# Mutating a minibinder against an ArsR family regulator

The target was a DNA-binding transcriptional regulator of the ArsR family. Its site was largely helical, with a hydrophobic middle bordered by polar and charged side chains.

Target sequence: MKRKPRNQELLALEEKAEEASRLLTAMGNPKRLLVLCNMLDGEKSVGELADIAGLSSAALSQHLGKMRALSLIKPRRDGQTIYYSIASREVRSVLETLYRLFCAPE

The starting binder had 71 residues in three helices: MSLSEEQRRKIRRAAEEFLEALARGDWPGVAEVWARMLKETAESPEEWEAATDEFIRQLEELLREAREAAQ

Modelled complex:
């Protein structure tokens, strides 16, 4: 077995790295990480997320737009209210780990 | 914001560990590596963004190097 990855392993790794890079791009801003972590216990409305992050609606909408374009969150419309939730189990697993490492009491 | 040479070396080592965890499908492990990298290198929101951007660049560089070595 070579120390370097084989071509099939490299292709699989590149696909995973692309997923991870989307998540890292979103978490590269502390306000976006705060918003993501606050969806761990369930979906949140735009108003709730703005309050949590201490952001204007316009600033929050830019962050949500980016995270949605990165496929990290998904919307649910209920009348005139839009709710957001975490899009995948992999994203949730990472966020739960980060919550334990940055936010949870020791 | 400009990262120091020492910060860049720490980030590259973390990127290597990150790819190893990714190869195993260990998503909690990739989170731990990234979090540790930030705790060691970033003291401000600006450094957080710079370190994350550099981390992504190092991941891309490591993958390019691996592709070249496989050819």
């Amino acid at each position: 077995m070579k120390r370097k990855p084989r071509n099939q392993e490299l292709l699989a790794l590149e696909e995973k790295a692309e997923e991870a890079s989307r998540l890292l791009t979103a978490m590269g801003n502390p306000k976006r990480l705060l918003v993501l972590c606050n969806m761990l216990d369930g979906e949140k409305s735009v108003g709730e997320l703005a309050d949590i992050a201490g952001l204007s609606s316009a600033a929050l909408s830019q962050h949500l737009g980016k995270m949605r374009a990165l496929s990290l969150i998904k919307p649910r419309r209920d009348g005139q209210t839009i709710y957001y939730s975490i899009a995948s189990r992999e994203v949730r697993s990472v966020l739960e780990t980060l919550y334990r490492l940055f936010c949870a009491p020791e | 914001m400009s990262l120091s040479e020492e910060q860049r070396r720490k980030i590259r080592r973390a990127a290597e560990e990150f790819l190893e965890a990714l190869a195993r499908g260990d998503w909690p492990g990739v989170a731990e590596v990234w979090a540790r990298m930030l705790k060691e290198t970033a003291e401000s929101p600006e450094e957080w963004e710079a370190a994350t951007d550099e981390f992504i660049r190092q991941l891309e560089e490591l993958l390019r190097e691996a592709r070249e070595a496989a050819q």

Every structure was predicted, and every binding outcome was inferred from those predictions rather than measured. Mutations always refer to the binder, and each mutant was made from the running best, initially the starting design.

1. Pro28Ser with Thr52Ser greatly weakened predicted affinity. The binder's Thr52 had rested against target Leu24 and Gly28, while its Pro28 grazed target Ser93 and Thr97. Serine lacks both threonine's methyl group and proline's rigidity, but the mutant could not be placed reliably, leaving the cause open.

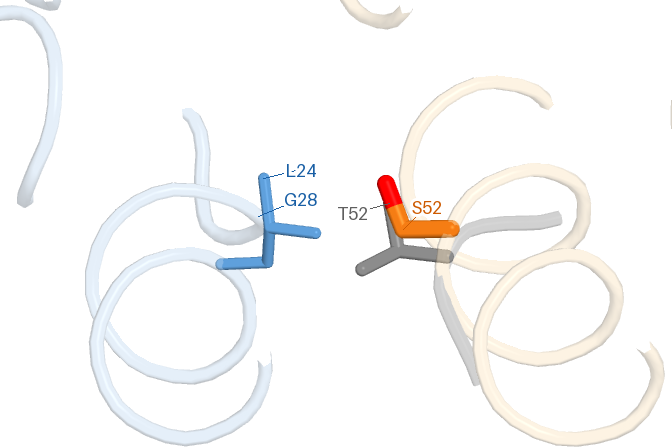
Thr52Ser beside target Leu24 and Gly28, with the old side chain gray, the new orange and target residues blue. Here and below, any dashes link polar atoms that lie close in one sampled model; the discussion ignores those that don't recur across predictions.

2. In the Trp34Tyr, Ala35Gly and Lys39Arg mutant, the binder's modelled hold was about unchanged. Tyrosine kept tryptophan's contacts with target Leu24, Met27 and Leu98, suggesting a smaller ring sufficed. Glycine touched the target only lightly, and arginine lost lysine's hydrogen bond to the target's Leu101 backbone. The mutations were not kept.

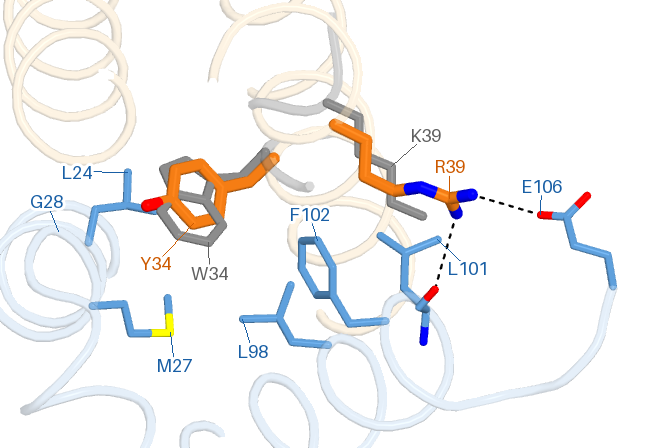
Trp34Tyr and Lys39Arg with target Leu24, Met27, Leu98, Leu101 and Phe102.

3. Given Ala31Phe and Ile56Gln, the mutant was expected to fall far short of the running best. Alanine had nestled against target Val94, Thr97 and Leu98, and isoleucine against target Leu24. No dependable pose emerged; crowding by phenylalanine and polarity from glutamine were both plausible causes.

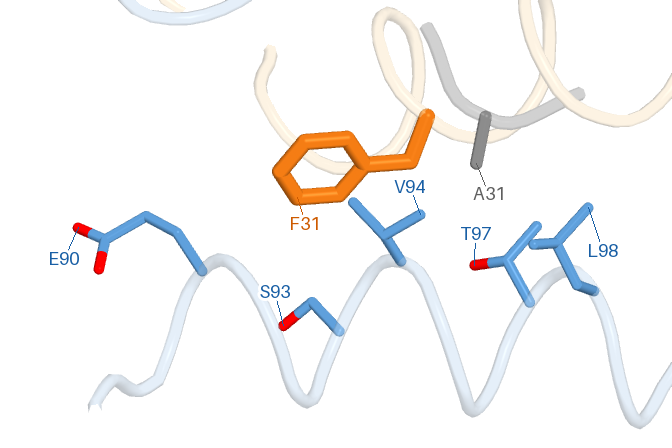
Ala31Phe with target Val94, Thr97 and Leu98.

4. Built from the running best, the Phe18Val, Pro28Leu and Ile56Tyr mutant was predicted to be much the weaker binder. The original phenylalanine and isoleucine had both met target Leu24, so packing there may have suffered, but the new arrangement was too uncertain to tell.

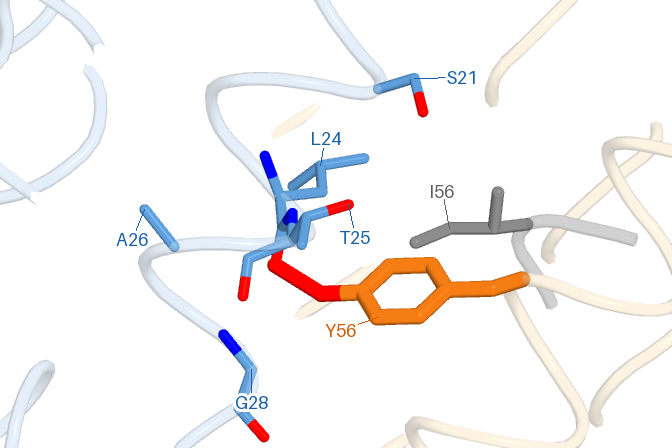
Ile56Tyr with target Ser21, Leu24 and Thr25.

5. As I read the prediction, Pro28Val, Phe55Arg and Ala69Ile were a large loss for binding. Phenylalanine had covered target Leu24, an unwelcoming neighbor for charged arginine, while alanine had no lasting contact. Without a trustworthy pose, no single mutation could be blamed.

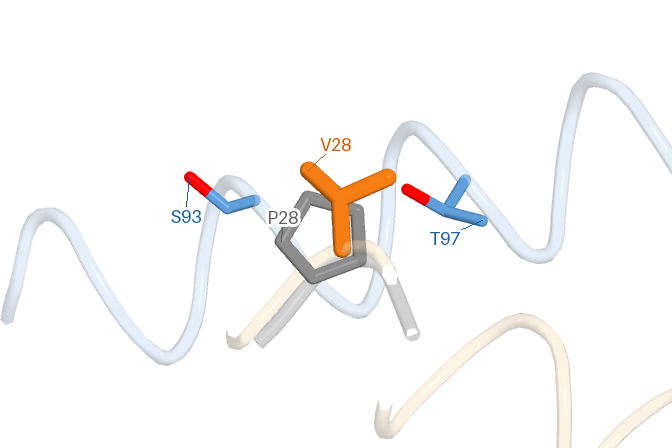
Pro28Val with target Ser93 and Thr97.

6. The Trp27Arg and Ala69Tyr mutant's affinity was estimated to be lower than the running best's. Tryptophan had spanned target Ala20, Glu90 and Val94, whereas arginine merely brushed Glu90, and tyrosine found no steady partner. An opposite charge apparently could not replace the broad ring.

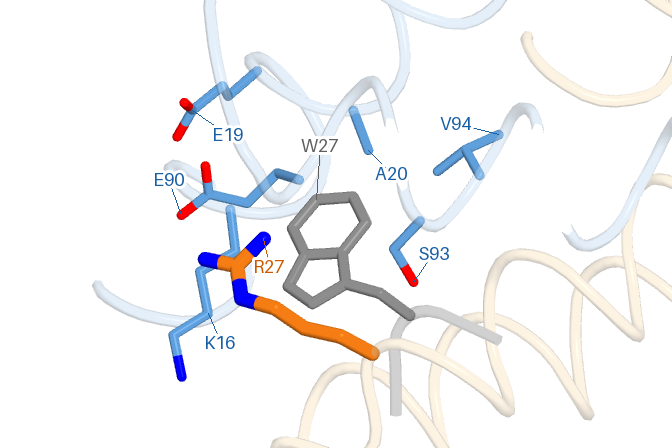
Trp27Arg with target Ala20, Glu90 and Val94.

7. Ala31Gly, Ala35Gly and Glu60Phe improved predicted affinity. Glutamate had made no stable contact, but phenylalanine lay across target Ala17, Glu18 and Ser21, and binder Ile56 also reached that serine. The glycines only skimmed the target helix bearing Leu98 and Leu101. The added aromatic surface probably helped, though it was not tested alone. All three mutations were carried forward.

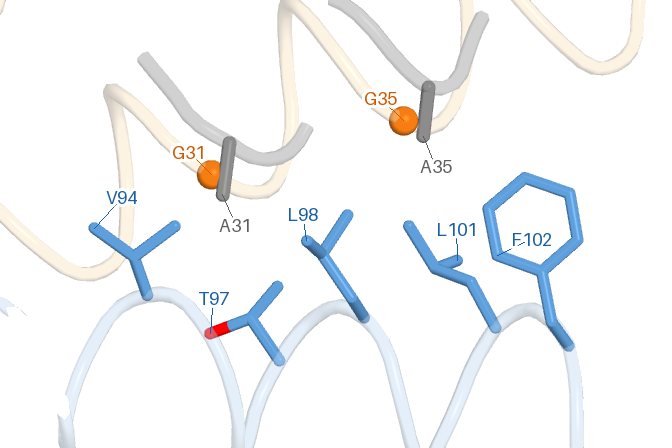
Ala31Gly and Ala35Gly with target Val94, Thr97, Leu98, Leu101 and Phe102.

8. In the Trp34Phe and Pro45Glu mutant, the modelled hold was much stronger. Phenylalanine retained target Leu24 and Leu98 while trading Met27 for Gly28. Proline had simply touched target Pro30; glutamate added a hydrogen bond to target Asn29 and a salt bridge to target Lys31. An acid seemed well suited to this edge, although either mutation could have contributed. Both were kept.

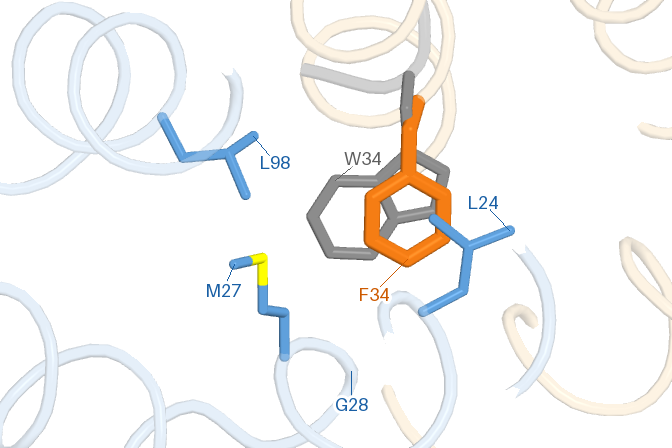
Trp34Phe with target Leu24, Met27, Gly28 and Leu98.

9. Given Phe18Ala and Ala66Leu, the mutant was expected to surpass the running best. Alanine gave up contacts with target Ala20 and Leu24, and leucine only grazed target Leu10 and Leu13. However, binder Trp27 gained target Lys16 and Glu19, and binder Leu22 regained a backbone hydrogen bond to that lysine. Removing bulk perhaps let the neighbors settle. Both mutations were carried forward.

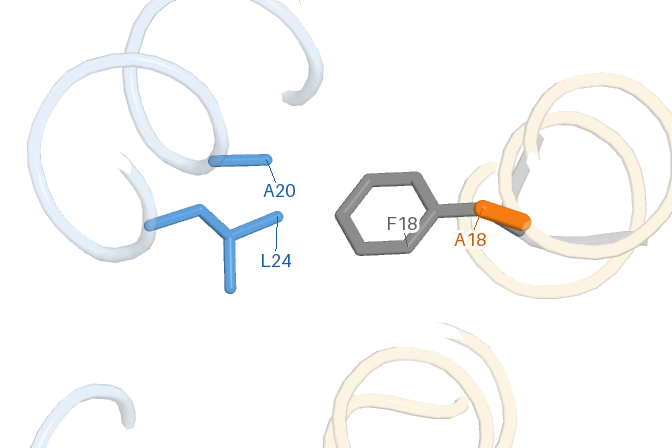
Phe18Ala with target Ala20 and Leu24.

10. Built from the running best, the Leu22Tyr and Glu45Arg mutant was computed to bind far more weakly. Tyrosine lost leucine's packing against target Lys16, though the backbone hydrogen bond survived. Arginine lost the bonds to target Asn29 and Lys31, presumably because the lysine now faced a like charge.

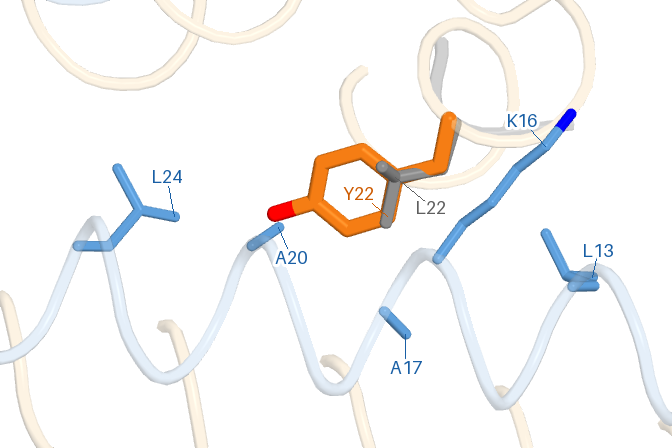
Leu22Tyr with target Lys16, Ala17 and Ala20.

11. To my eye, Leu22Phe with Gly25Gln was a large predicted loss. Glutamine reached target Lys16, but binder position 22 lost both its packing and its hydrogen bond there, and binder Trp27 let go of it too. A ring may have fitted this spot less well than leucine.

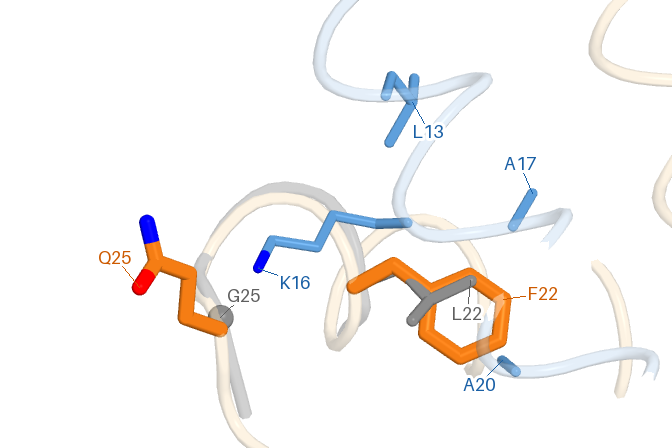
Leu22Phe and Gly25Gln with target Leu13, Lys16, Ala17 and Ala20.

12. The Ala23Leu and Glu45Arg mutant's estimated affinity was lower than the running best's. Leucine made only glancing contacts, and arginine again gave up target Asn29 and Lys31. New contacts elsewhere with target Met1 and Pro5 apparently did not compensate.

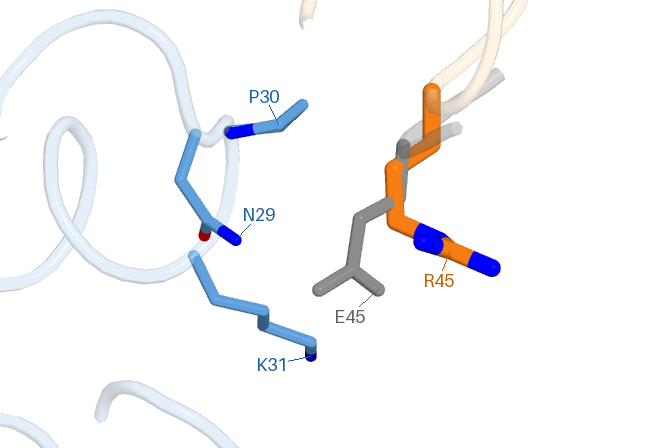
Glu45Arg with target Asn29, Pro30 and Lys31.

13. Glu32Asn with Phe60His left predicted affinity about as it was. Asparagine exchanged a salt bridge with target Arg100 for contact with target Thr97, and histidine only brushed target Glu18 and Ser21. Neither that bridge nor phenylalanine's fuller packing seemed essential. The running best stayed.

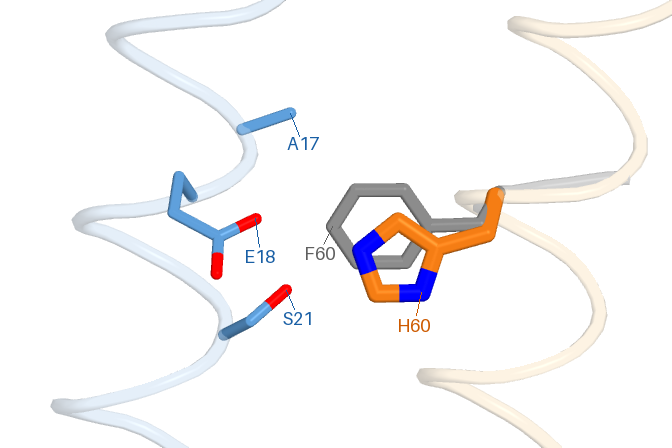
Phe60His with target Ala17, Glu18 and Ser21.

14. In the Phe34Ala, Lys39Gly and Arg67His mutant, the modelled hold was far weaker. Phenylalanine had occupied the hydrophobic middle, lysine had bonded to the target's Leu101 backbone, and arginine had paired with target Glu14. Losing these together may explain why no convincing pose remained.

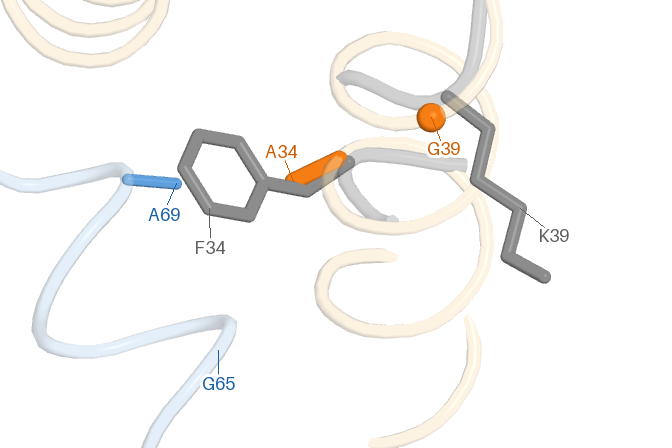
Phe34Ala and Lys39Gly with target Gly65 and Ala69, the old binder overlaid on the new pose.

15. Given Glu45Tyr and Phe60Leu, the mutant was expected to fall short of the running best. Tyrosine touched target Pro30 without glutamate's polar bonds, and leucine scarcely reached target Ser21. Since lighter contact at binder position 60 had been tolerated with histidine, the missing acid was the likelier cause.

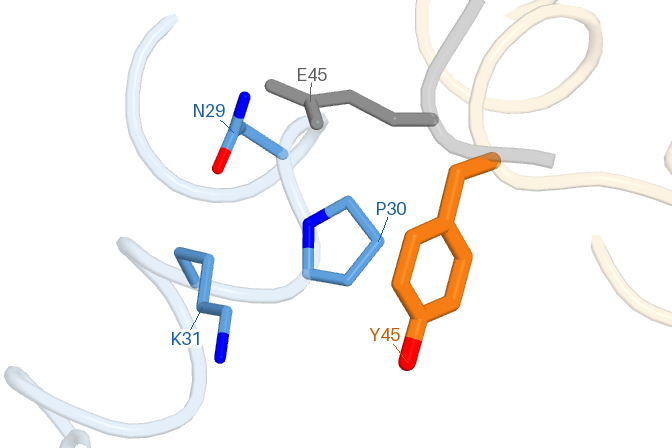
Glu45Tyr with target Asn29, Pro30 and Lys31.

16. Built from the running best, the Leu66Tyr and Glu68Arg mutant was predicted to be neither clearly stronger nor weaker. Leucine had grazed target Leu10 and Leu13, whereas tyrosine met target Met1 and Pro5, on a possibly mobile tail. Binder position 68 remained unengaged. Neither mutation was kept.

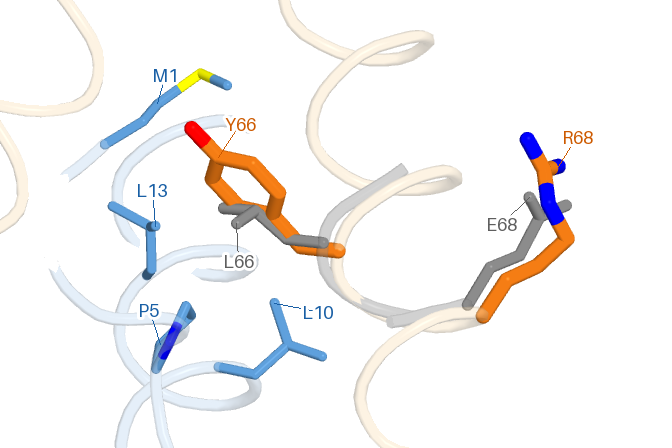
Leu66Tyr and Glu68Arg with target Met1, Pro5, Leu10 and Leu13.

17. As I saw it, Leu22Val, Glu45Arg and Leu66Val were a large loss for predicted binding. The binder's shorter Val22 no longer reached target Ala17 or Ala20, its Arg45 forfeited the polar bonds, and its Val66 met target Pro5. The first two losses probably compounded each other.

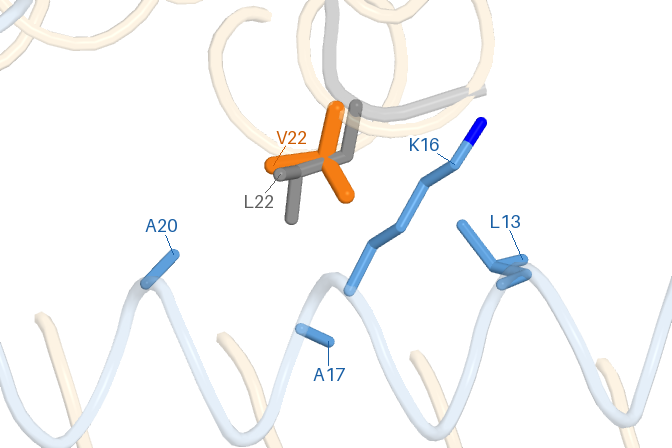
Leu22Val with target Lys16, Ala17 and Ala20.

18. The Phe34Trp and Trp48Leu mutant's affinity was estimated to be far below the running best's. Binder position 34 returned to its original contacts, while leucine kept target Gly28 and Pro30 but lost Asn29, Leu33 and Phe102. Leucine was probably too small to bridge them, though the reversion may also have hurt.

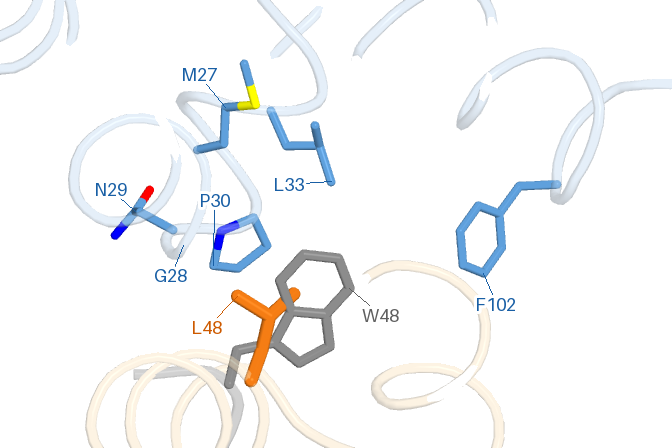
Trp48Leu with target Gly28, Asn29, Pro30, Leu33 and Phe102.

19. Ile56Leu with Arg67Glu left predicted affinity roughly unchanged. Leucine kept target Ser21 and added Leu24. Glutamate touched target Leu10 but put a like charge near target Glu14, where arginine had formed a salt bridge. The effects may have cancelled, or both been small. Neither mutation was kept.

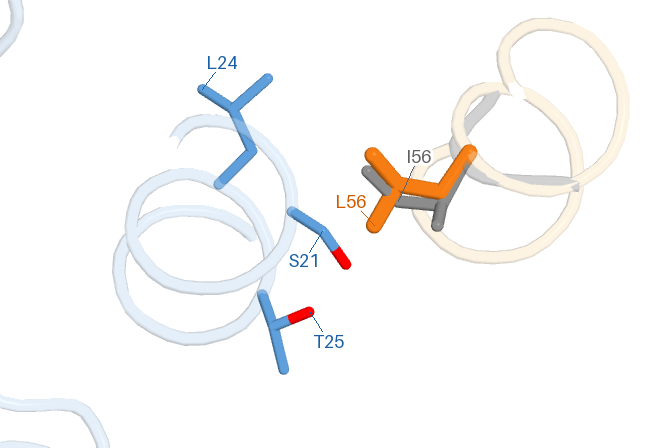
Ile56Leu with target Ser21, Leu24 and Thr25.

The overall best was mutant 9, predicted to bind far better than the start, with a confidently modelled interface. It carried Phe18Ala, Ala31Gly, Trp34Phe, Ala35Gly, Pro45Glu, Glu60Phe and Ala66Leu.

Final sequence: MSLSEEQRRKIRRAAEEALEALARGDWPGVGEVFGRMLKETAESEEEWEAATDEFIRQLFELLRELREAAQ

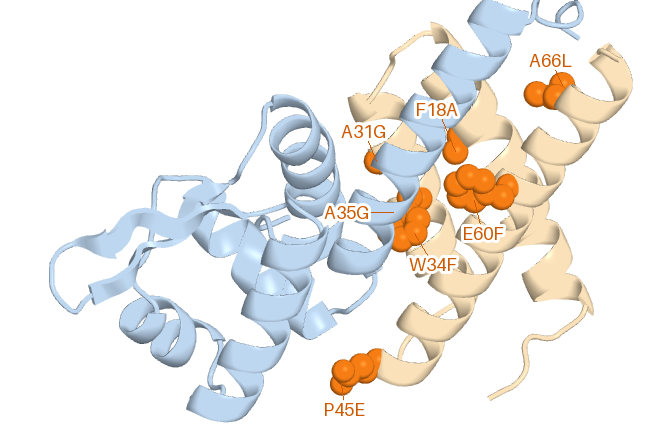
The final complex, with the target pale blue, the binder pale orange and side chains differing from the start as orange spheres.

The predictions favored a hydrophobic center with matched polar edges. On the binder, that meant leucine at 22 against target Lys16, Ala17 and Ala20; tryptophan at 27 spanning target Ala20 and Val94; aromatic rings at 34 and 55 over target Leu24; and tryptophan at 48 bridging target Pro30, Leu33 and Phe102. At the edge, they favored glutamate at 45, facing target Asn29 and Lys31. Small residues at binder positions 18, 31 and 35 and a ring at 60 accompanied gains, while the salt bridges from 32 and 67 appeared negotiable.

Because mutations always came in groups, each preference remained an inference. The predictions argued against removing the acid at binder position 45, putting rings or valine at 22, adding bulk at 31, replacing the proline at 28, or exchanging the central aromatics for small or charged side chains.